Side-chain swaps in a minibinder against a Mycobacteriales C39 family peptidase

The starting design is a helical minibinder of 70 residues, modelled against a C39 family peptidase from Mycobacteriales. All structures and binding effects described here are model predictions, and experiments might show something different.

Target sequence, possibly one domain of the full protein: MVLPYDHSIVPQETGYWCGPAATQVVLNSRGIYLAERDLARSIGTHTGGTDYVGLIERDLDRRVPQAGYVSVYMPNDPPTSAQRQRLWRDLVRGINAGWGMIMNWVAPPSNYPRGVKGSISPRYGGGTVYHYVAAMGYDDTPGARAVWIADPGFWPFGYWCGFDQVATLIPPKGYTYADAAP

Starting binder sequence: MTLKEIKISLVNKIKNGEITAEQALKLLKKEIEESPEGASMSKLFKFQFGSDENALGFFKPYEDEVLRQQ

In silico complex, binder last:
């Protein structure tokens, strides 16, 4: 399952707007069309990037309060079993309600995201990458769970990434997901 | 126009059947070369794509979709 969105808007406009670009994808999926520069301003993104995922949640809570975005931090690296289980539940719940998840990633060279399910792996480089992506879909195949990543930073800008790896890319950061009422 | 705005405009031209993916890449490279912001655009292009081949890979699916609908 992958939420519909305009894949051509995914590439970020500047090197430090991955947070605004990921937010733009989530909102685009809902028919809300905002420029990255307007999102960067309202989120408070600066030339060092977006400081934490809660800033994105605050902006989403103001723009789309009905989505009920909630931020969850994953301080353990590697994440605990409970943290991984919650991440999966939160991802599936948000996407089934029609809302993508924003994830804050830390990707060292030893753990750059890999494409699965025939996806091209993104070409990460330059050491440890501090990044924001939008998780816009999931595949719940037992033993091969995957997340569709809209990645504003690196071609191909969209790819399946294994859920087990995705869970390792978030700590010690967090994510914000739509906890929309049924 | 920013690099992102140029890319979106070129994607729309492909979707409308106006240009091919290869023509879009050539036009993108021309815009970077001719822009007062060309140095920053070139840096972002290299960061995001790494190569012209990868940038062609960004445009090509839109051309393929047009051809599939014929």
């Amino acid at each position: 399952m992958v939420l519909p969105y305009d894949h051509s808007i995914v590439p970020q406009e500047t090197g430090y707007w991955c947070g605004p670009a990921a937010t733009q994808v989530v909102l685009n999926s809902r028919g809300i069309y905002l420029a990255e520069r307007d999102l960067a301003r309202s989120i408070g993104t600066h030339t060092g990037g977006t400081d934490y995922v809660g800033l994105i949640e605050r902006d989403l809570d103001r723009r789309v309060p009905q989505a009920g975005y909630v931020s969850v931090y994953m301080p353990n690296d590697p994440p605990t079993s409970a943290q991984r289980q919650r991440l999966w539940r939160d991802l599936v719940r948000g996407i089934n309600a029609g809302w993508g998840m924003i994830m804050n990633w830390v990707a060292p060279p030893s753990n750059y995201p890999r494409g699965v399910k025939g996806s091209i792996s993104p070409r990460y480089g330059g050491g440890t990458v501090y990044h924001y992506v939008a998780a816009m879909g999931y595949d719940d195949t037992p033993g091969a769970r995957a997340v569709w990543i809209a990645d504003p930073g690196f071609w191909p800008f969209g790819y399946w990434c294994g859920f087990d790896q995705v869970a390792t890319l978030i700590p010690p950061k967090g994510y914000t997901y739509a906890d929309a009422a049924p | 126009m920013t690099l992102k705005e140029i890319k979106i405009s070129l994607v729309n031209k492909i979707k409308n059947g106006e240009i091919t993916a290869e023509q879009a890449l050539k036009l993108l490279k021309k815009e970077i070369e001719e822009s007062p912001e060309g140095a920053s655009m070139s840096k972002l292009f290299k960061f995001q794509f790494g190569s012209d081949e990868n940038a062609l890979g960004f445009f090509k699916p839109y051309e393929d979709e047009v051809l599939r609908q014929q």

The binder meets the target with its first, third and fourth helices. On the first, K4 hydrogen bonds to the target's Q24 and the backbone of I9 and P11, and forms a salt bridge with E36. Nearby, binder T2, I8 and V11 rest against target E13, I9 and S8, respectively. On the third helix, L44 meets target T14, F47 meets F154, Q48 hydrogen bonds to the backbone of Q12 and W155, and F49 lies against W155 and F157. On the fourth, N54 contacts target W155, F58 covers P11 and F157, and Y62 hydrogen bonds to the backbone of S8. Every swap is made in the binder, and each trial builds on and is compared with the best design so far.

Trial 1 makes the swap F47M, and predicted binding is improved. The phenylalanine on the third helix lay against target F154, whereas the methionine only grazes Q12, G15, G153 and F154. A flexible, unbranched side chain may suit this glycine-containing surface better than a rigid ring, although such light contacts do not clearly explain the gain. F47M is carried forward.

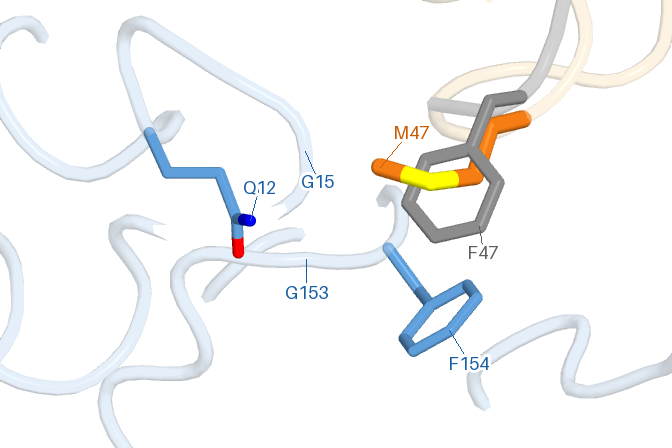
F47M beside target Q12, G15, G153 and F154, with the old side chain gray, the new one orange and target residues blue, as in all close-ups. The close-ups each come from a single predicted structure, whose polar contacts are dashed; the description keeps to bonds found in a majority of the models.

Trial 2 introduces N54D on the fourth helix, and predicted binding is weaker. The asparagine rests against target W155 and hydrogen bonds to it through the binder's backbone. Aspartate keeps both interactions and adds a salt bridge with target R123. One possibility is that the ion pair does not repay the cost of stripping water from a charged group beside the tryptophan. N54 stays.

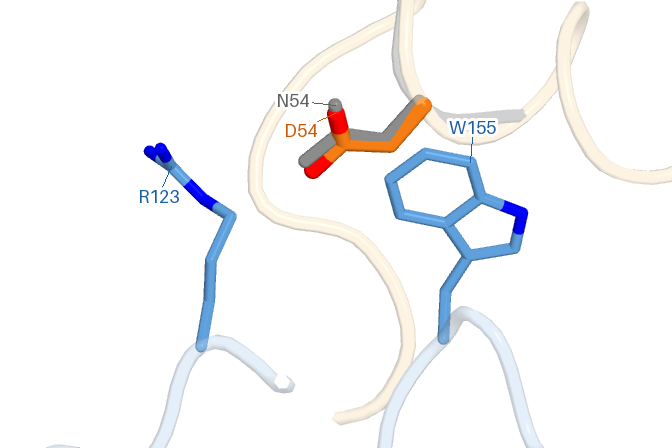
N54D with target R123 and W155.

In trial 3, K4E greatly reduces predicted binding, and the model no longer places the binder reliably. The lysine donates hydrogen bonds to target Q24 and the backbone of I9 and P11, pairs with E36, and lies along I9 and E13. Glutamate cannot donate those bonds and would bring negative charge close to E13 and E36, which probably accounts for the loss. K4 is retained.

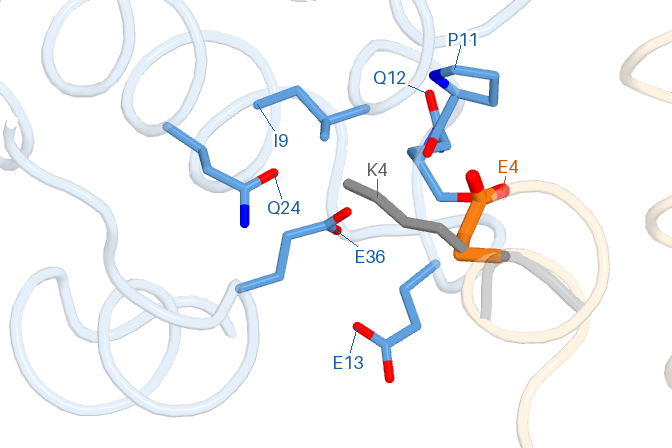
K4E superimposed on the earlier design's pose, with target I9, P11, Q12, E13, Q24 and E36.

Trial 4 combines K4D, N54D and F58Y. Predicted binding is much weaker, with no dependable arrangement of the complex. Aspartate at position 4 presents the same charge problem as glutamate, and N54D was already unfavorable alone. F58Y adds a hydroxyl to the ring that covers target P11 and F157, but its effect cannot be separated from the others. None of the three is kept.

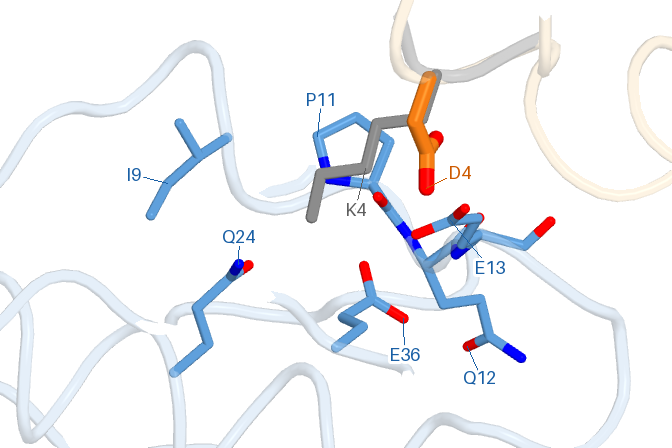
K4D overlaid on the earlier design's pose, with target I9, P11, Q12, E13, Q24 and E36.

With N54M, trial 5 underperforms in silico by a wide margin. Methionine preserves the backbone hydrogen bond and the contact with target W155, and also reaches R123. Elsewhere, binder V11 loses touch with target S8. The longer side chain may shift how the binder sits, but the local contacts do not explain so large a drop. The swap is discarded.

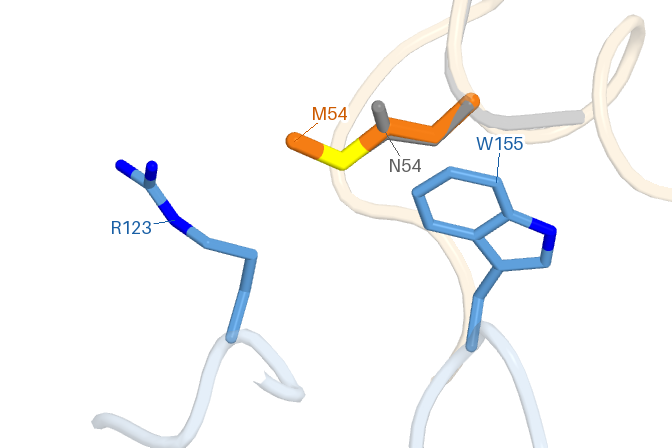
N54M next to target R123 and W155.

Trial 6 tests N54Q, and predicted binding is sharply reduced. No trustworthy binding geometry emerges, so the fate of the contacts with target W155 is unknown. Glutamine carries the same amide as asparagine on a chain one carbon longer, which suggests that the placement of this group matters as well as its chemistry. N54 is again retained.

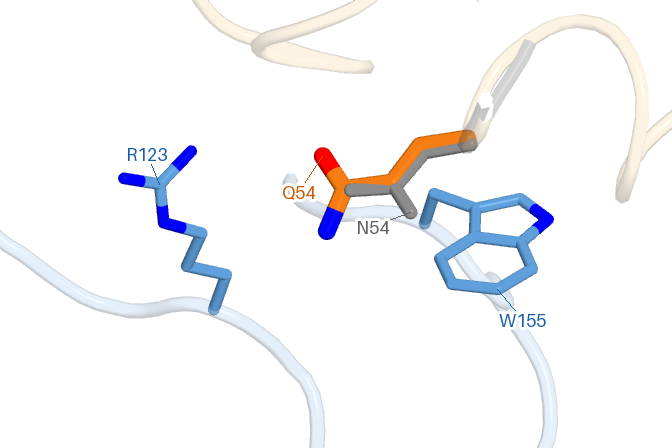
N54Q alongside target R123 and W155.

Trial 7 makes F49E on the third helix. Predicted binding is far weaker, and the binder's position becomes uncertain. The phenylalanine sits against the rings of target W155 and F157. Glutamate removes that aromatic surface and offers a charge to a nonpolar patch, a likely reason for the loss. F49 stays.

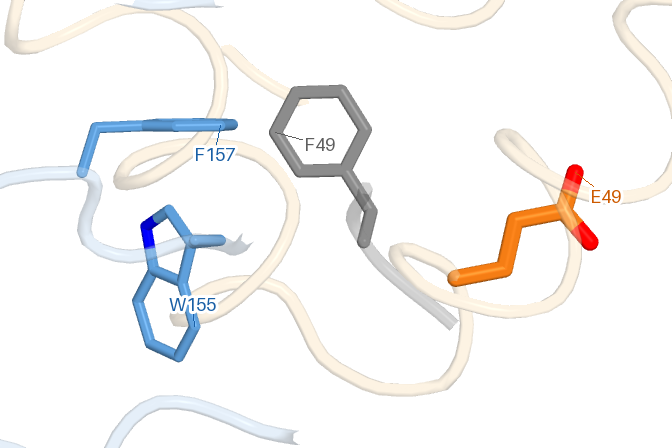
F49E placed on the earlier design's pose, with target W155 and F157.

Trial 8 brings together E5D, E33K and E37N, and the variant outperforms the best design so far in silico. Binder E5, on the first helix, lay near the like-charged target E13, while the shorter aspartate has no persistent target contact. Binder positions 33, on the second helix, and 37, in a loop, make no lasting contact before or after. Less repulsion from E13 or a less negative binder overall could help, but no swap is isolated and none can take the credit. All three are carried forward.

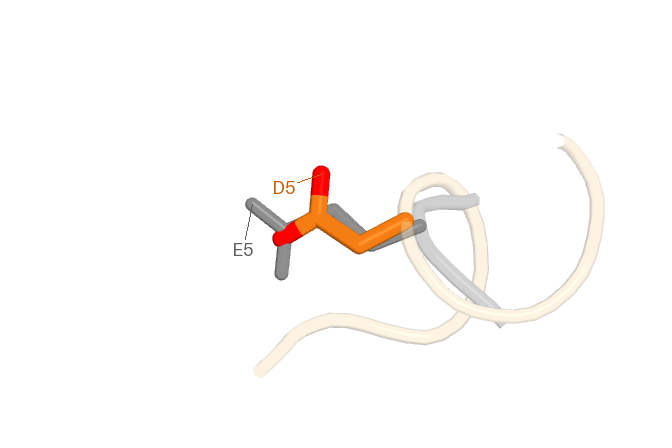
E5D, with no target residue near enough to be drawn.

Trial 9 applies T2I, F49Y and Y62D. Predicted binding is greatly reduced, and the model cannot settle on a placement. Binder T2, in the N-terminal loop, lay against target E13, F49 against W155 and F157, and Y62 hydrogen bonded to the backbone of S8. Isoleucine removes a hydroxyl beside an acid, tyrosine adds one at an aromatic patch, and aspartate lacks the reach and donor group of Y62. Any of these could contribute, and the set is dropped.

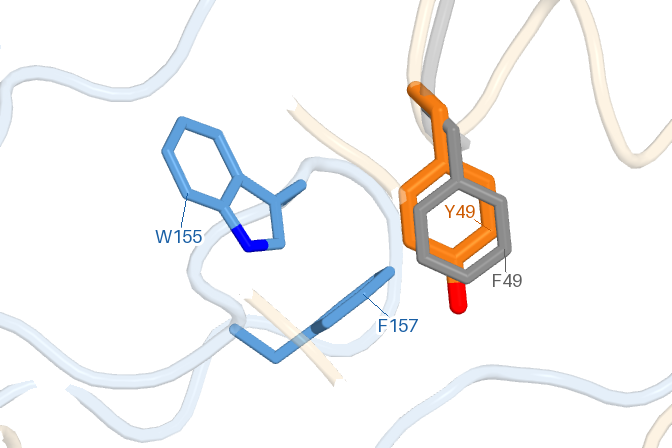
F49Y with target W155 and F157.

For K7R, L44R and F49L together in trial 10, predicted binding is much weaker, with no reliable model of the complex. Binder K7 only brushed target P11, L44 rested on T14, and F49 met W155 and F157. L44R puts a charge into a nonpolar contact and F49L gives up an aromatic ring. Both are plausible causes, though the trial does not distinguish them from each other or from K7R. All are discarded.

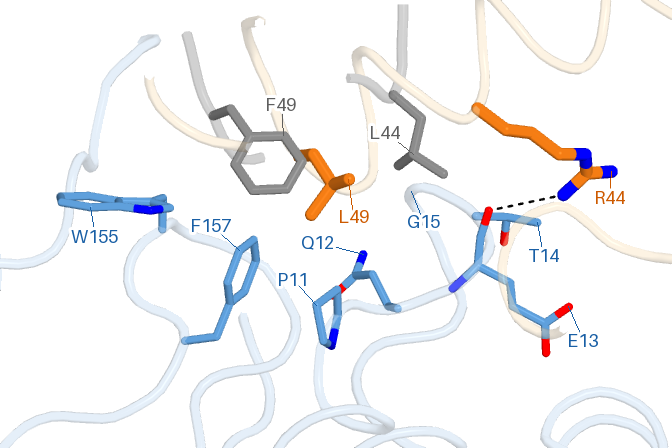
L44R and F49L with target P11, Q12, E13, T14, G15, W155 and F157.

Trial 11 makes K7L on the first helix, and predicted binding is stronger. Where lysine just skimmed target P11, leucine sits firmly against it. Binder Q48 also gains a hydrogen bond to the backbone of target P152, and binder F58 gains contact with W155. A branched hydrocarbon is a natural partner for the proline ring and may help the neighboring helices settle against the target. K7L joins the best design so far.

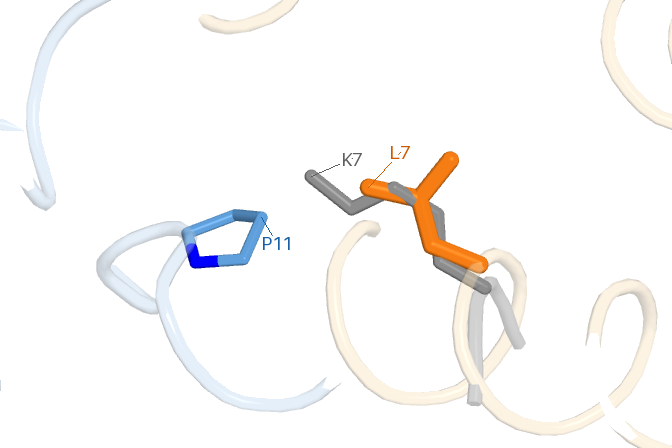
K7L beside target P11.

In trial 12, F58V weakens predicted binding considerably. The phenylalanine spans target P11, W155 and F157, but valine reaches only F157. Contacts also disappear between binder T2 and target E13, binder L44 and target T14, and binder M47 and target G153, where the methionine had come to rest. Nonpolar character alone seems insufficient, and a large ring probably helps seat the whole interface. F58 is kept.

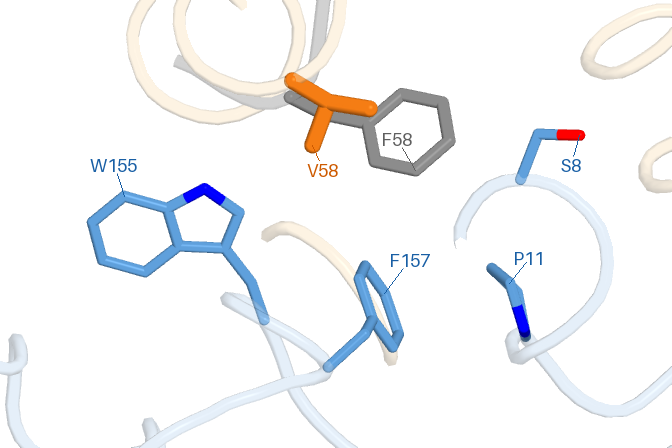
F58V with target S8, P11, W155 and F157.

Trial 13 introduces L44K, which underperforms badly in silico and leaves the binder without a well-defined position. The leucine on the third helix lies against target T14, and lysine trades its compact nonpolar surface for a long chain with a charged tip. Despite the nearby target E13, this spot appears to favor nonpolar contact, a reading consistent with the earlier variant containing L44R. L44 remains.

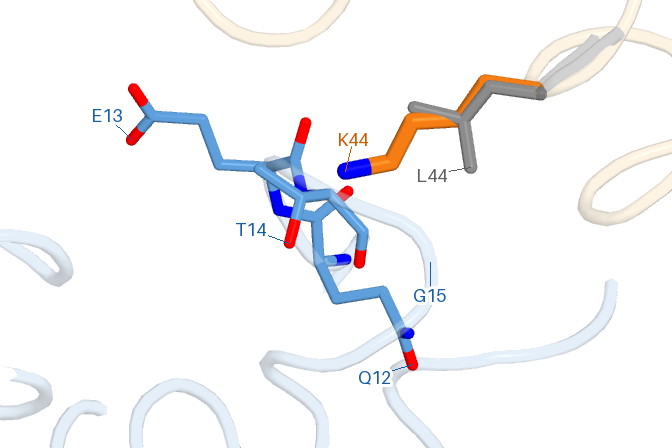
L44K superimposed on the earlier design's pose, with target Q12, E13, T14 and G15.

Trial 14 combines K4Y, V11T and M47S, and predicted binding is heavily reduced. The model finds no convincing placement. Tyrosine cannot reproduce the lysine's salt bridge with target E36 or its set of hydrogen bonds. Threonine makes the contact with target S8 more polar, and serine shortens the side chain that met G153. Losing K4 is a reasonable suspect given trial 3, but the effects are not separated. None is adopted.

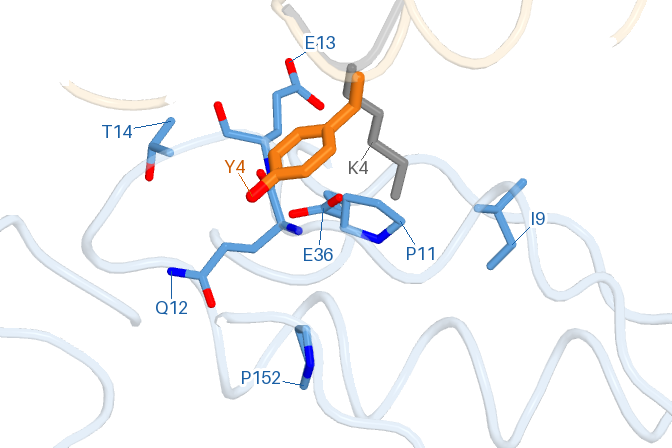
K4Y overlaid on the earlier design's pose, with target I9, P11, Q12, E13, T14, E36 and P152.

Trial 15 tests M47R, and predicted binding is essentially unchanged. Methionine lies against target G153, while arginine instead hydrogen bonds to the backbone of G15. One interaction apparently offsets the other, suggesting that this position accepts a long, flexible side chain with or without a charge. M47 stays.

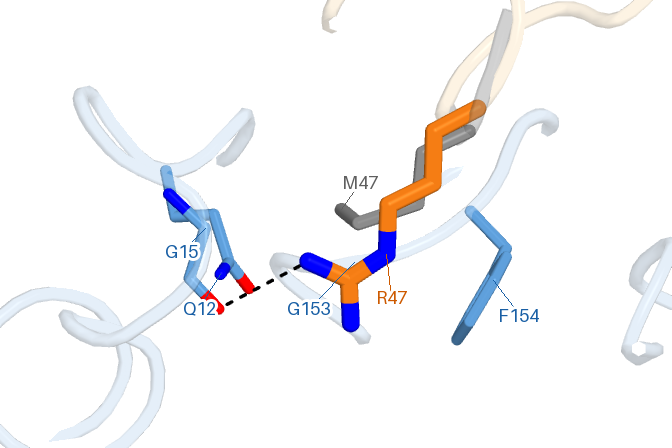
M47R with target Q12, G15, G153 and F154.

With F58W in trial 16, predicted binding stays about the same. Tryptophan keeps the contacts with target P11, W155 and F157 and extends to S8. However, binder L7 loses contact with target P11, and binder V11 with S8. The larger ring seems to take over surface that its neighbors already covered, for no net gain. F58 is retained.

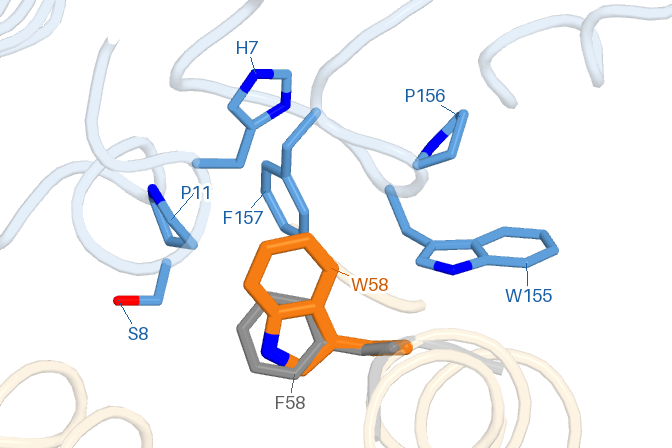
F58W among target H7, S8, P11, W155, P156 and F157.

Trial 17 makes N54E, and predicted binding is reduced. Like aspartate, glutamate keeps the contact and backbone hydrogen bond with target W155 and adds a salt bridge to R123. Both acids lose less than methionine or glutamine did, so the ion pair may partly compensate for replacing asparagine. The contacts do not reveal why asparagine is preferred over all four, and N54 is kept.

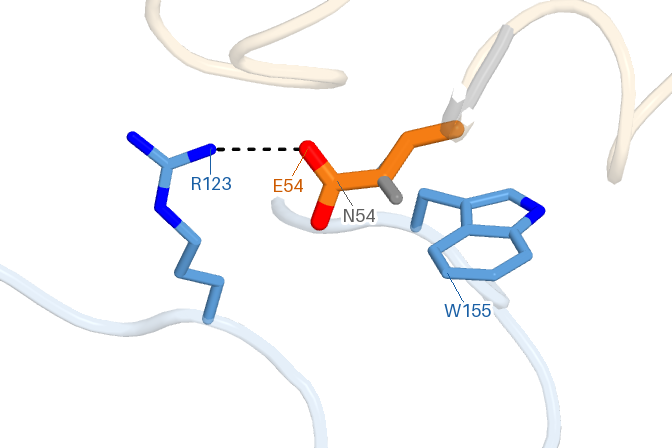
N54E with target R123 and W155.

The best design overall is the one from trial 11, carrying E5D, K7L, E33K, E37N and F47M. Its predicted binding is much stronger than that of the starting design, and its interface is modelled with confidence.

Final binder sequence: MTLKDILISLVNKIKNGEITAEQALKLLKKEIKESPNGASMSKLFKMQFGSDENALGFFKPYEDEVLRQQ

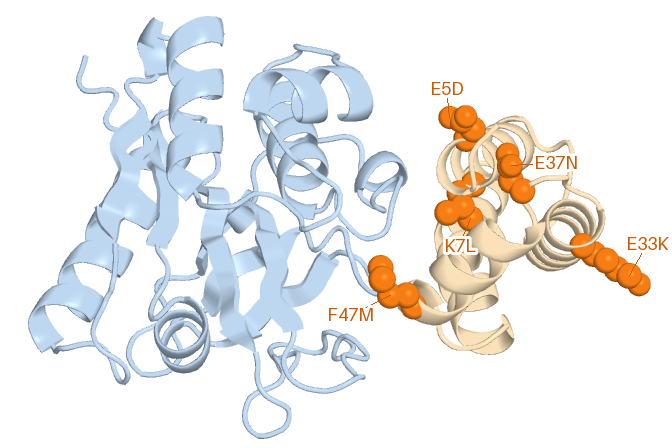
The whole final complex, with the target pale blue, the binder pale orange and side chains that differ from the start shown as orange spheres.

For this target, the predictions favor a binder that pairs a positively charged anchor with nonpolar coverage of the target's P11, T14, W155 and F157. The anchor is lysine at binder position 4, which donates hydrogen bonds and pairs with target E36. The coverage comes from leucines at binder positions 7 and 44, phenylalanine at 49, and a large aromatic at 58, where phenylalanine and tryptophan perform alike. Binder position 54 favors asparagine, and 47 does well with flexible methionine or arginine. Binder Q48 and Y62 supply hydrogen bonds to the target backbone, and T2, I8 and V11 add contacts, though none of these is tested alone.

The predictions argue against an acid at binder position 4 or 49, lysine at 44, and a small side chain at 58. They also disfavor trading N54 for a salt bridge with target R123, since an added contact does not necessarily make a better design.